The surface this binder covers is made mostly of loops, bordered by a helix and a strand, and it mixes tyrosines and other nonpolar groups with charged side chains. It belongs to a low molecular weight phosphotyrosine protein phosphatase-like protein from Nicrophorus vespilloides. Nothing here rests on binding measurements; every structure and effect is predicted.

The target: MSIAIDQSITKPLIYKYKNICRSPIAEAVLIYLIEKQYLCTLWYVDSAALGEGHVDSLPDPRAIQTLRKHSAARYLHRARQIHPSDFVKYDYIFGMDLNNISALKSQAKEVQNSKAKILLLGDYDPQGERIIRDPYNDDDLNGFEQCYQQCMRCCNAFLEQNPHTTG

The starting design, a 79-residue minibinder: DHRAAGRAYIRQIARDFPDNEDLSELAEALQEVVEDPDDIGLIQYAIRAARRASHRHPEAEALAEGIFALLLELFREQQ

Predicted structure:
């Protein structure tokens, strides 16, 4: 008799709103760190977008190039439409900037029994950079590399501050 | 033994969910694990695909959970 089933799974959701540059990097980095630490049985990451025009948007080629440089491009995945049930089903919903957070909080107000913690990913940055800047308008790849490094810091800190416990 | 179980699940996905992109990705991931069951990276990718299928598609939840249980056995053998 195999009894495998009573492990808690922590479910972060990456919010993708008009962010074809930084949010794909954040999602890929979080999944990468979970797999490198062999935590895939304890964590489930998904992503969701607001509005039909943002579902299935391709990441910016520069974000893909940056992730390939770090061997993390295989963790990219298509977002789906955000749904009111996400605020009940997920433990965390991450935004990249304050506009994301404002939009998410407005949506959460309309959901009964919302449990998800709506968090700014940059709040986890040990260097104190609360906003993950959108490098869309940059002239070179330095902004994308800085975004990657910041996402690495934030996601590492998040996982360290939220160690999985069986309960 | 787990190869046979894996191939049966792949056939079931093709039969029951032929137009579902998430289930198709799971079947492809499971096929790679069946062909190389010692590759922890393939096993972890397949686990993620199984959970995505289970969480996104209630109609496939039982199938995806069965696949997850198989993959969990393989994952633990590599630890």
């Amino acid at each position: 008799m195999s009894i495998a089933i009573d492990q808690s799974i922590t479910k972060p959701l990456i919010y993708k709103y008009k962010n074809i540059c930084r949010s794909p990097i954040a999602e890929a980095v979080l999944i990468y760190l979970i797999e490198k630490q062999y935590l895939c049985t304890l964590w489930y990451v998904d992503s969701a977008a607001l509005g039909e025009g943002h579902v299935d948007s391709l990441p910016d080629p520069r974000a893909i190039q940056t992730l390939r440089k770090h061997s993390a491009a295989r963790y990219l995945h298509r977002a789906r439409q955000i749904h009111p049930s996400d605020f009940v089903k997920y433990d965390y919903i991450f935004g990249m900037d304050l506009n994301n957070i404002s939009a998410l909080k407005s949506q959460a107000k309309e959901v009964q029994n919302s449990k998800a913690k709506i968090l700014l990913l940059g709040d986890y940055d040990p260097q104190g950079e609360r906003i993950i800047r959108d490098p869309y308008n940059d002239d070179d790849l330095n902004g994308f590399e800085q975004c990657y490094q910041q996402c690495m810091r934030c996601c590492n800190a998040f996982l360290e501050q939220n160690p999985h416990t069986t309960g | 033994d787990h190869r046979a179980a894996g191939r049966a699940y792949i056939r079931q996905i093709a039969r029951d969910f032929p137009d579902n992109e998430d289930l198709s990705e799971l079947a492809e991931a499971l096929q790679e694990v069946v062909e190389d069951p010692d590759d922890i990276g393939l096993i972890q990718y397949a686990i993620r695909a199984a959970r995505r299928a289970s969480h996104r598609h209630p109609e496939a939840e039982a199938l995806a959970e069965g696949i997850f249980a198989l993959l969990l056995e393989l994952f633990r053998e590599q630890q």

The binder lays its third helix across this surface, with its second and fourth helices making contact at the edges. Mutations and "positions" always belong to the binder.

Does changing I to A at position 40 and L to Y at position 72 damage binding? The isoleucine, in helix 3, rests on target Y38, while the leucine, in helix 4, only grazes target T41. It doesn't; predicted binding is stable. Alanine nearly loses Y38 while tyrosine settles against T41, so a loss and a gain may cancel. We keep the starting design.

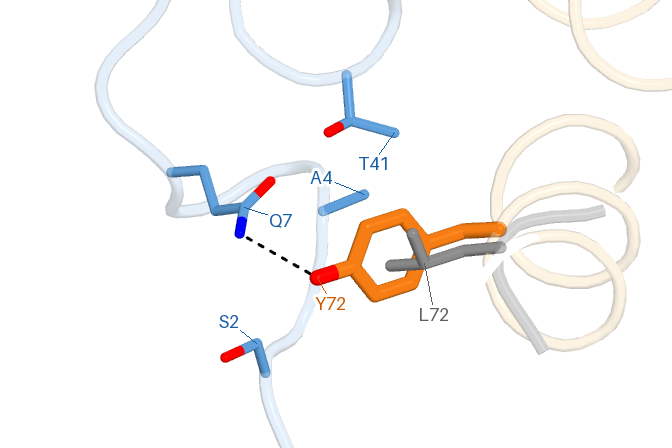
L to Y at position 72 near target Q7 and T41, with the old side chain gray, the new one orange and target residues blue. In every panel, a dashed line is a polar contact in that particular model; the text counts only contacts that most of the models share.

Do R to Q at position 51 and F to V at position 75 hurt or help? The arginine, in helix 3, lies against target I9, T41 and Y44 and hydrogen-bonds to the backbone of C40 and T41. The phenylalanine, in helix 4, covers target Y38, C40 and T41. Neither, the prediction says. Glutamine keeps only Y44, valine has no lasting partner, and binder R48 picks up target C40. The contacts don't explain why so much can go at so little cost. Neither mutation is kept.

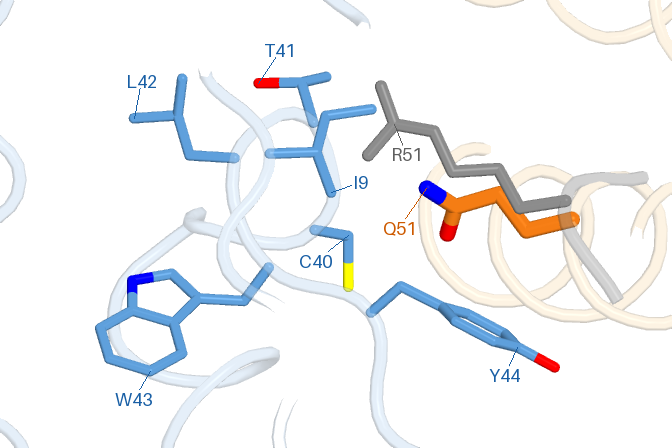
R to Q at position 51, with target I9, C40, T41 and Y44.

Is the pairing of E to V at position 21 with R to Y at position 51 likely to strengthen binding? The glutamate, in helix 2, forms a salt bridge with target R78, and the arginine reaches the target's C40 and T41 backbone. No, it is predicted to weaken it. The mutant cannot be placed reliably on the target. Valine cannot pair with a charge, and a rigid ring may fit poorly at 51; either could be responsible.

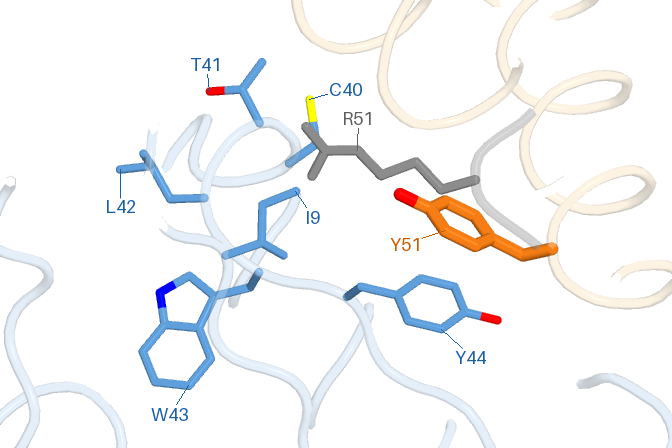
R to Y at position 51, laid onto the earlier design's pose beside target C40, T41 and Y44.

Does the mutant with Q to P at position 44 and R to S at position 51 enhance binding? The glutamine, in helix 3, hydrogen-bonds to the backbone of target E35 and leans on E35, Y38 and C40, near the arginine's partners. No, predicted binding drops sharply, and no trustworthy arrangement emerges. Proline tends to disrupt helices, and serine is probably too short to reach the target loop.

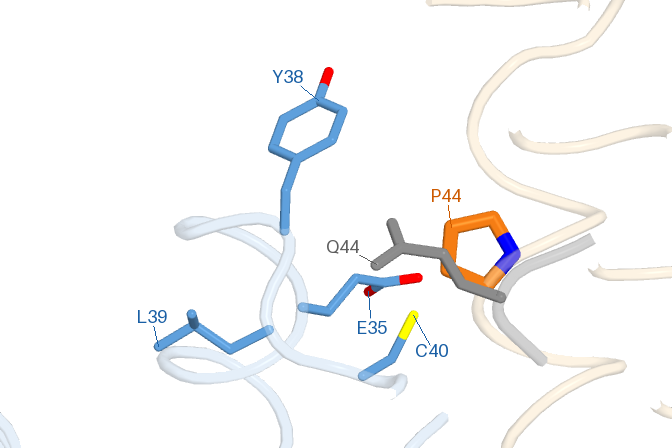
Q to P at position 44, with target E35, Y38, L39 and C40.

What about Q to A at position 44 with R to Y at position 51: is binding damaged? Both original residues hydrogen-bond to target backbone, at E35 and at C40 and T41 respectively. It is; predicted binding suffers badly, and the binder's placement is uncertain. Alanine suits helices, so helix disruption is an unlikely explanation here. Losing the glutamine's contacts may matter, though position 51 has changed too.

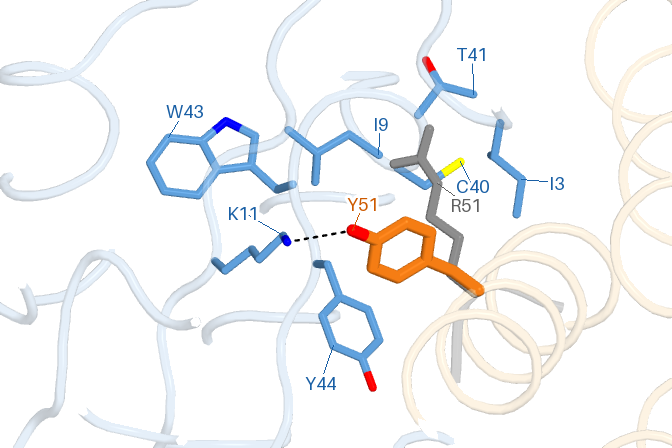
R to Y at position 51, with target I9, K11, T41 and Y44.

Is binding hurt or helped by R to S at position 52 and R to Q at position 56? Both sit late in helix 3. The first arginine touches target Y44 and hydrogen-bonds to H77. The second pairs with target D46, bonds to the R78 backbone and lies against the like-charged R80. It is hurt, severely, in the prediction. No dependable complex appears, perhaps because both long side chains and the salt bridge go at once.

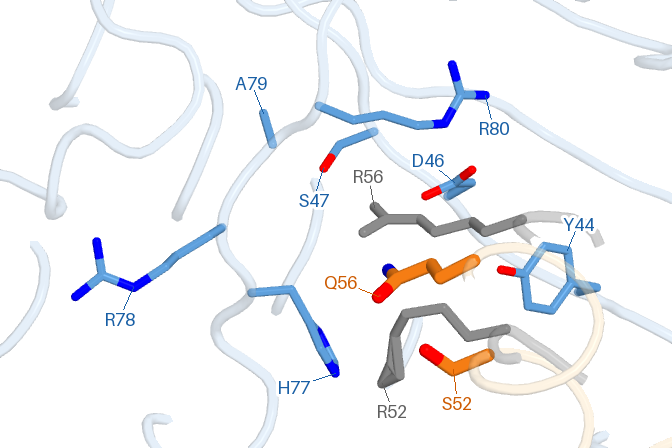
R to S at position 52 and R to Q at position 56, with target Y44, D46, H77 and R80.

Are I to V at position 47 and R to K at position 48 likely to tighten binding? In the middle of helix 3, the isoleucine meets target C40, while the arginine lies on target I31 and pairs with E35. No, they are predicted to loosen it, and the pose becomes unreliable. Both swaps preserve chemical character but shorten the side chain, so reach may matter.

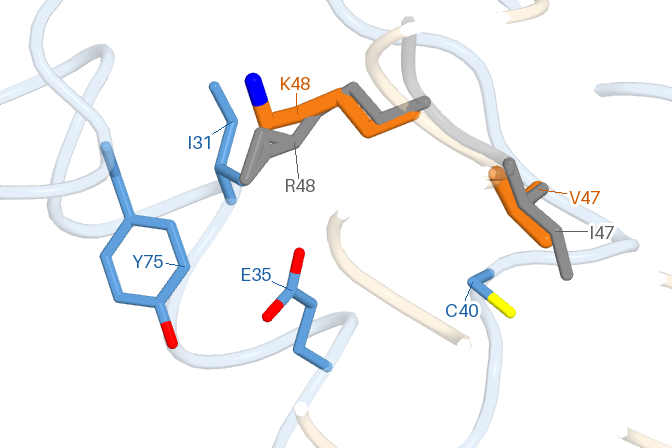
I to V at position 47 and R to K at position 48, with target I31, E35 and C40.

Does combining R to Q at position 51 with Q to V at position 79 enhance binding? The arginine spans target I9, C40, T41 and Y44, and the glutamine, at the binder's tail, brushes target Y38. Yes, predicted binding improves. The new glutamine touches only Y44 and the valine has no steady partner, so the contacts offer no explanation, and neither mutation can claim the credit alone. Both carry forward in the best design so far.

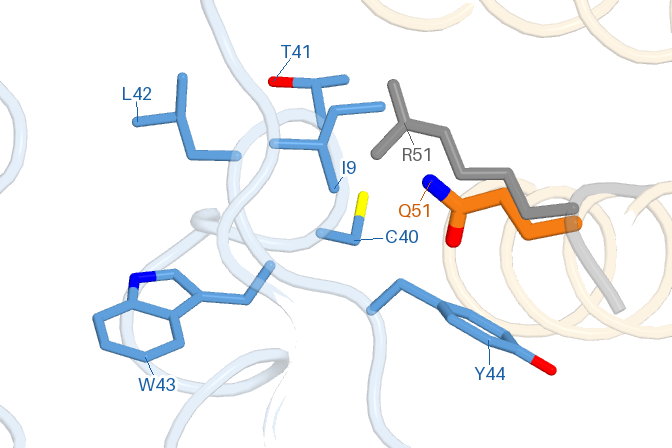
R to Q at position 51, with target I9, C40, W43 and Y44.

Does going back from Q to R at position 51, along with E to Q at position 65, damage binding? The glutamine rests on target Y44, and the glutamate, in helix 4, has no regular partner. It does; predicted binding suffers. Yet arginine recovers its old contacts, binder R56 gains a bond to the backbone of target S47, and position 65 stays unengaged. More contacts need not mean a better design. Burying arginine's charge may be costly, or the lost glutamate may matter.

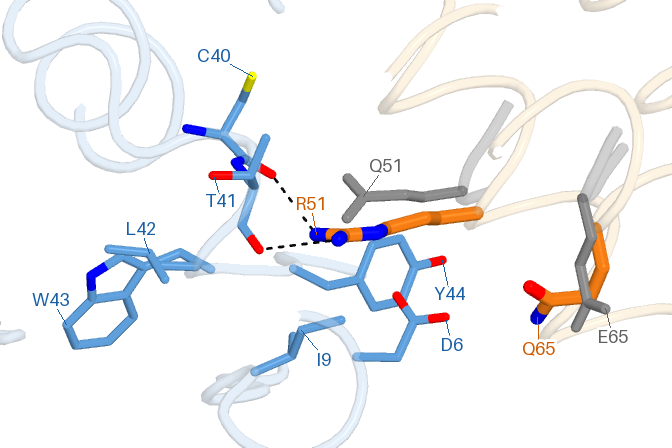
Q to R at position 51 and E to Q at position 65, with target D6, I9, T41 and Y44.

Would E to S at position 25 and E to Y at position 65 hurt or help? The first glutamate, in helix 2, hydrogen-bonds to target H77, and the second makes no steady contact. They are predicted to hurt. Tyrosine reaches target I5, but serine loses H77, as does the hydrogen bond from binder R52. That loss may outweigh the new packing, although this mutant and the previous one also share the removal of a negative charge at 65.

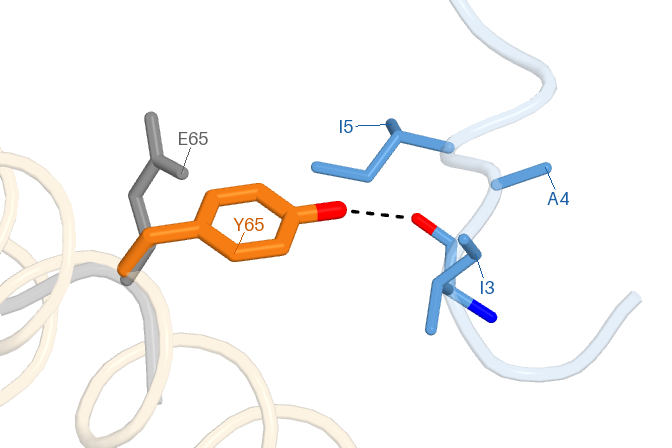
E to Y at position 65, with target I3, A4 and I5.

Is a mutant with R to H at position 48 and F to Y at position 68 likely to bind more strongly? The arginine contacts target I31 and E35, while the phenylalanine, in helix 4, has no consistent partner. No, the prediction is about neutral. Histidine keeps I31 without the salt bridge, the new tyrosine skims target T41, and binder Y45 meets target Y75. The E35 pairing seems dispensable, or is compensated here. The best design so far stands.

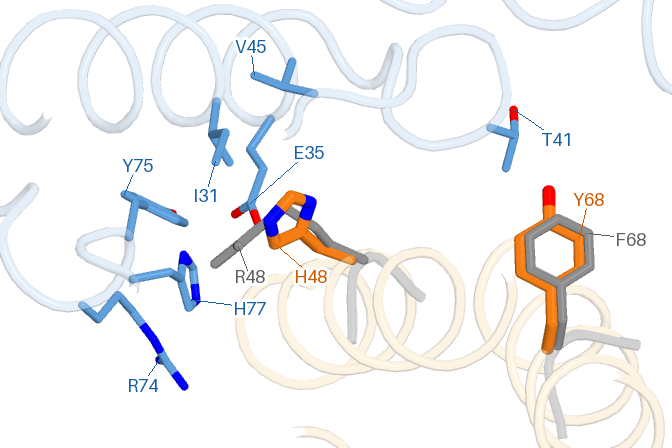
R to H at position 48 and F to Y at position 68, with target I31, E35, T41 and Y75.

Do G to R at position 41 and Q to V at position 51 enhance binding? The glycine, early in helix 3, just reaches target E35, and the glutamine lies on target Y44. No, they greatly reduce predicted binding, leaving no convincing fit. Arginine may crowd a close approach, while branched valine is less comfortable in a helix and has no polar tip.

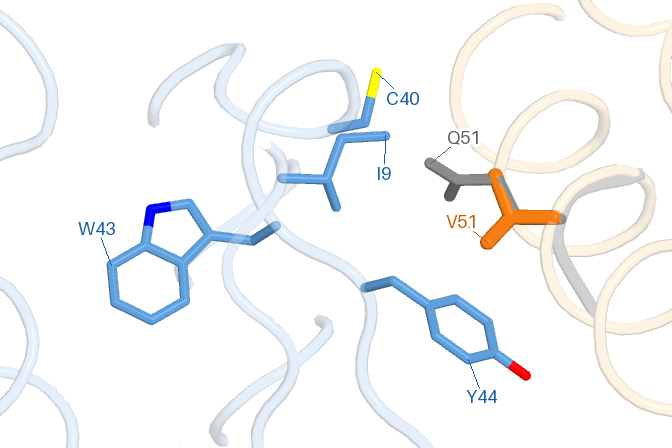
Q to V at position 51, laid onto the earlier design's pose beside target C40, W43 and Y44.

Is binding damaged by L to K at position 42 and L to A at position 72? The first leucine, in helix 3, has no lasting target contact, and the second now presses on target T41. It isn't; predicted binding improves. Lysine stays out of the interface, alanine scarcely touches T41, and binder F68 now packs there. The smaller residue may let helix 4 settle, or lysine may suit its surroundings better than leucine. Both join the best design so far.

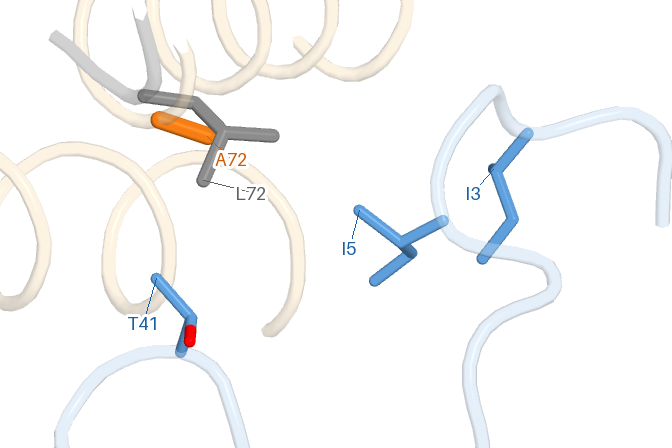
L to A at position 72, with target I3, I5 and T41.

Do R to N at position 52 and H to Q at position 55 help or hurt? The arginine lies against target H77 and bonds to it. The histidine, one turn along, bonds to target K11 and touches K11 and Y44. They hurt predicted binding heavily, and the binder finds no well-defined seat. Both replacements are polar, but they probably lack the arginine's reach and the histidine's flat ring.

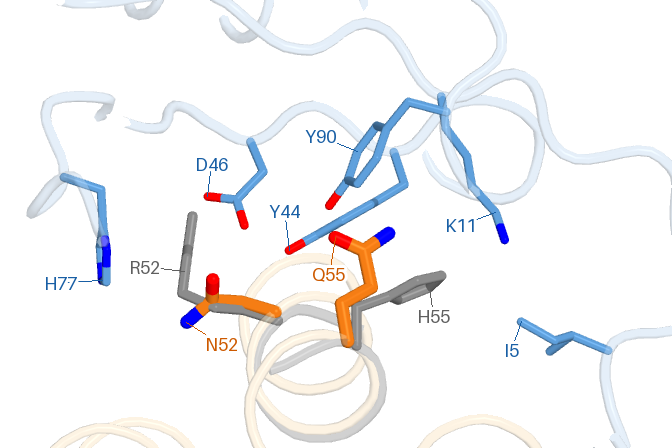
R to N at position 52 and H to Q at position 55, laid onto the earlier design's pose beside target K11, Y44 and H77.

Are R to Y at position 56 and F to Y at position 75 likely to strengthen binding? The arginine pairs with target D46 but sits beside positively charged R80, and the phenylalanine covers target Y38, C40 and T41. Yes, that is the prediction. Tyrosine at 56 packs against target Y44 and R80 and hydrogen-bonds to D46, R80 and Y90, while tyrosine at 75 keeps the old ring's partners.

The binder also shifts. Its R48 leaves target I31 and E35 for a salt bridge with E27, and its R52 loses the bond to target H77. The backbone of binder G41 bonds to target R74, and binder Y45 rests on target Y75. Replacing a repelled charge with a hydrogen-bonding ring plausibly helps, though the mutations are not tested separately. This becomes the best design so far.

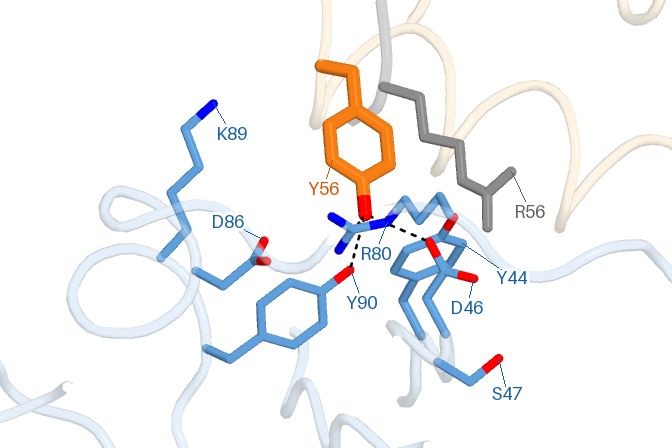
R to Y at position 56, with target Y44, D46, R80 and Y90.

Does the mutant with Q to K at position 51 and R to I at position 52 enhance binding? The glutamine now bonds to the backbone of target C40 and W43 and touches Y44. The arginine packs and hydrogen-bonds with target Y44 and pairs with D46. No, it reduces predicted binding. Lysine preserves the glutamine's contacts, but isoleucine hardly reaches Y44. Binder R48, H55 and Y56 also lose contacts with target Y44, K89 and Y90, respectively. This points to position 52, without proving it.

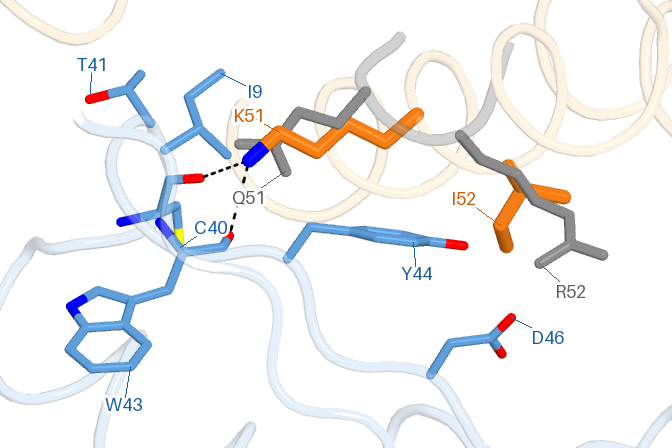
Q to K at position 51 and R to I at position 52, with target C40, W43, Y44 and D46.

Does changing Y to V at position 56 and Y to A at position 75 damage binding? The first ring engages target Y44, D46, R80 and Y90, and the second covers target Y38, C40 and T41. It does; predicted binding falls steeply. Valine only brushes Y44, alanine loses steady contact, and binder R52 drops its bond to target Y44. Since valine at 75 was tolerated in an earlier mutant, position 56 may bear more of the cost, though the pose has since changed.

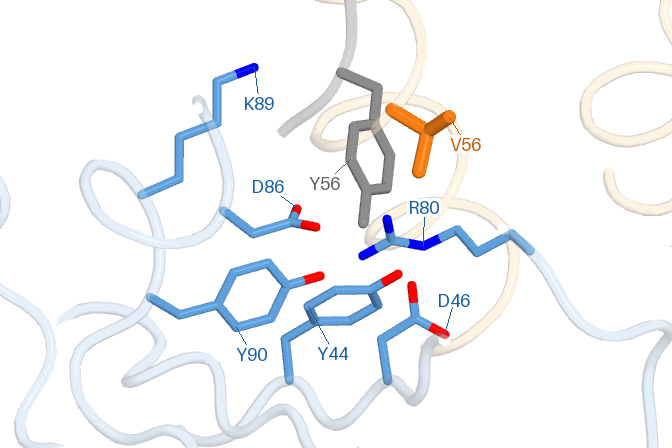
Y to V at position 56, with target Y44, D46, R80 and Y90.

Will R to Q at position 52 and Y to D at position 75 hurt or help? The arginine holds target Y44 and D46, and the tyrosine lies across target Y38, C40 and T41. They hurt, by a wide predicted margin. Glutamine just grazes target Y44 and H77, and aspartate scarcely meets T41. The binder slides, its Q44 trading the target's E35 backbone for Y38, L39 and C40, while its links to target R74 and E27 disappear. A lost salt bridge and a charge placed on a largely nonpolar patch could both contribute.

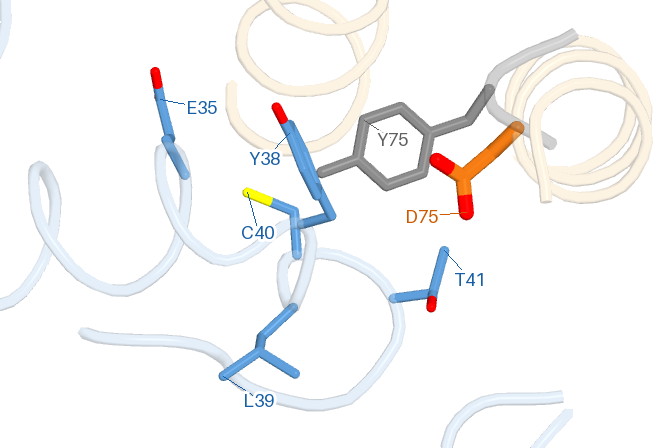
Y to D at position 75, with target Y38, C40 and T41.

The best design overall is the one that gained tyrosines at positions 56 and 75. It also carries K42, Q51, A72 and V79, has a confidently modelled interface, and is predicted to bind far better than the start.

Its sequence: DHRAAGRAYIRQIARDFPDNEDLSELAEALQEVVEDPDDIGKIQYAIRAAQRASHYHPEAEALAEGIFALLAELYREQV

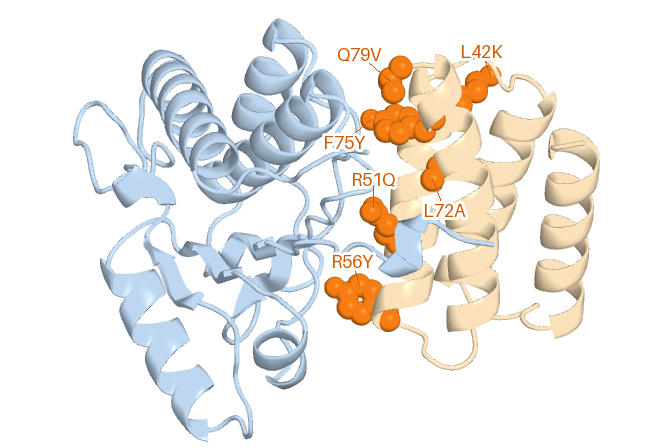
The whole final complex, with the target pale blue, the binder pale orange and side chains that differ from the start as orange spheres.

So what does this target want? The predictions favor an interface carried by helix 3 around target Y44, with the caution that mutations always come in pairs. Position 52 appears to need arginine, long and positive enough to lie on target Y44 and pair with D46; every mutant replacing it fares worse. Histidine at 55 fits among target K11, Y44, K89 and Y90, and tyrosine at 56 offers packing and hydrogen bonds without a positive charge beside target R80. Glutamines at 44 and 51 suit the target's exposed backbone at E35, C40 and W43. Arginine at 48 reaches target E27, although histidine is tolerated in the earlier pose.

Around this core, the predictions favor nonpolar or aromatic side chains at 40, 47, 68 and 75 against target Y38, C40 and T41, and accept a small residue at 72. They argue against proline within helix 3, bulk at 41, tyrosine or short side chains at 51, shorter residues at 52 and 56, and a negative charge at 75.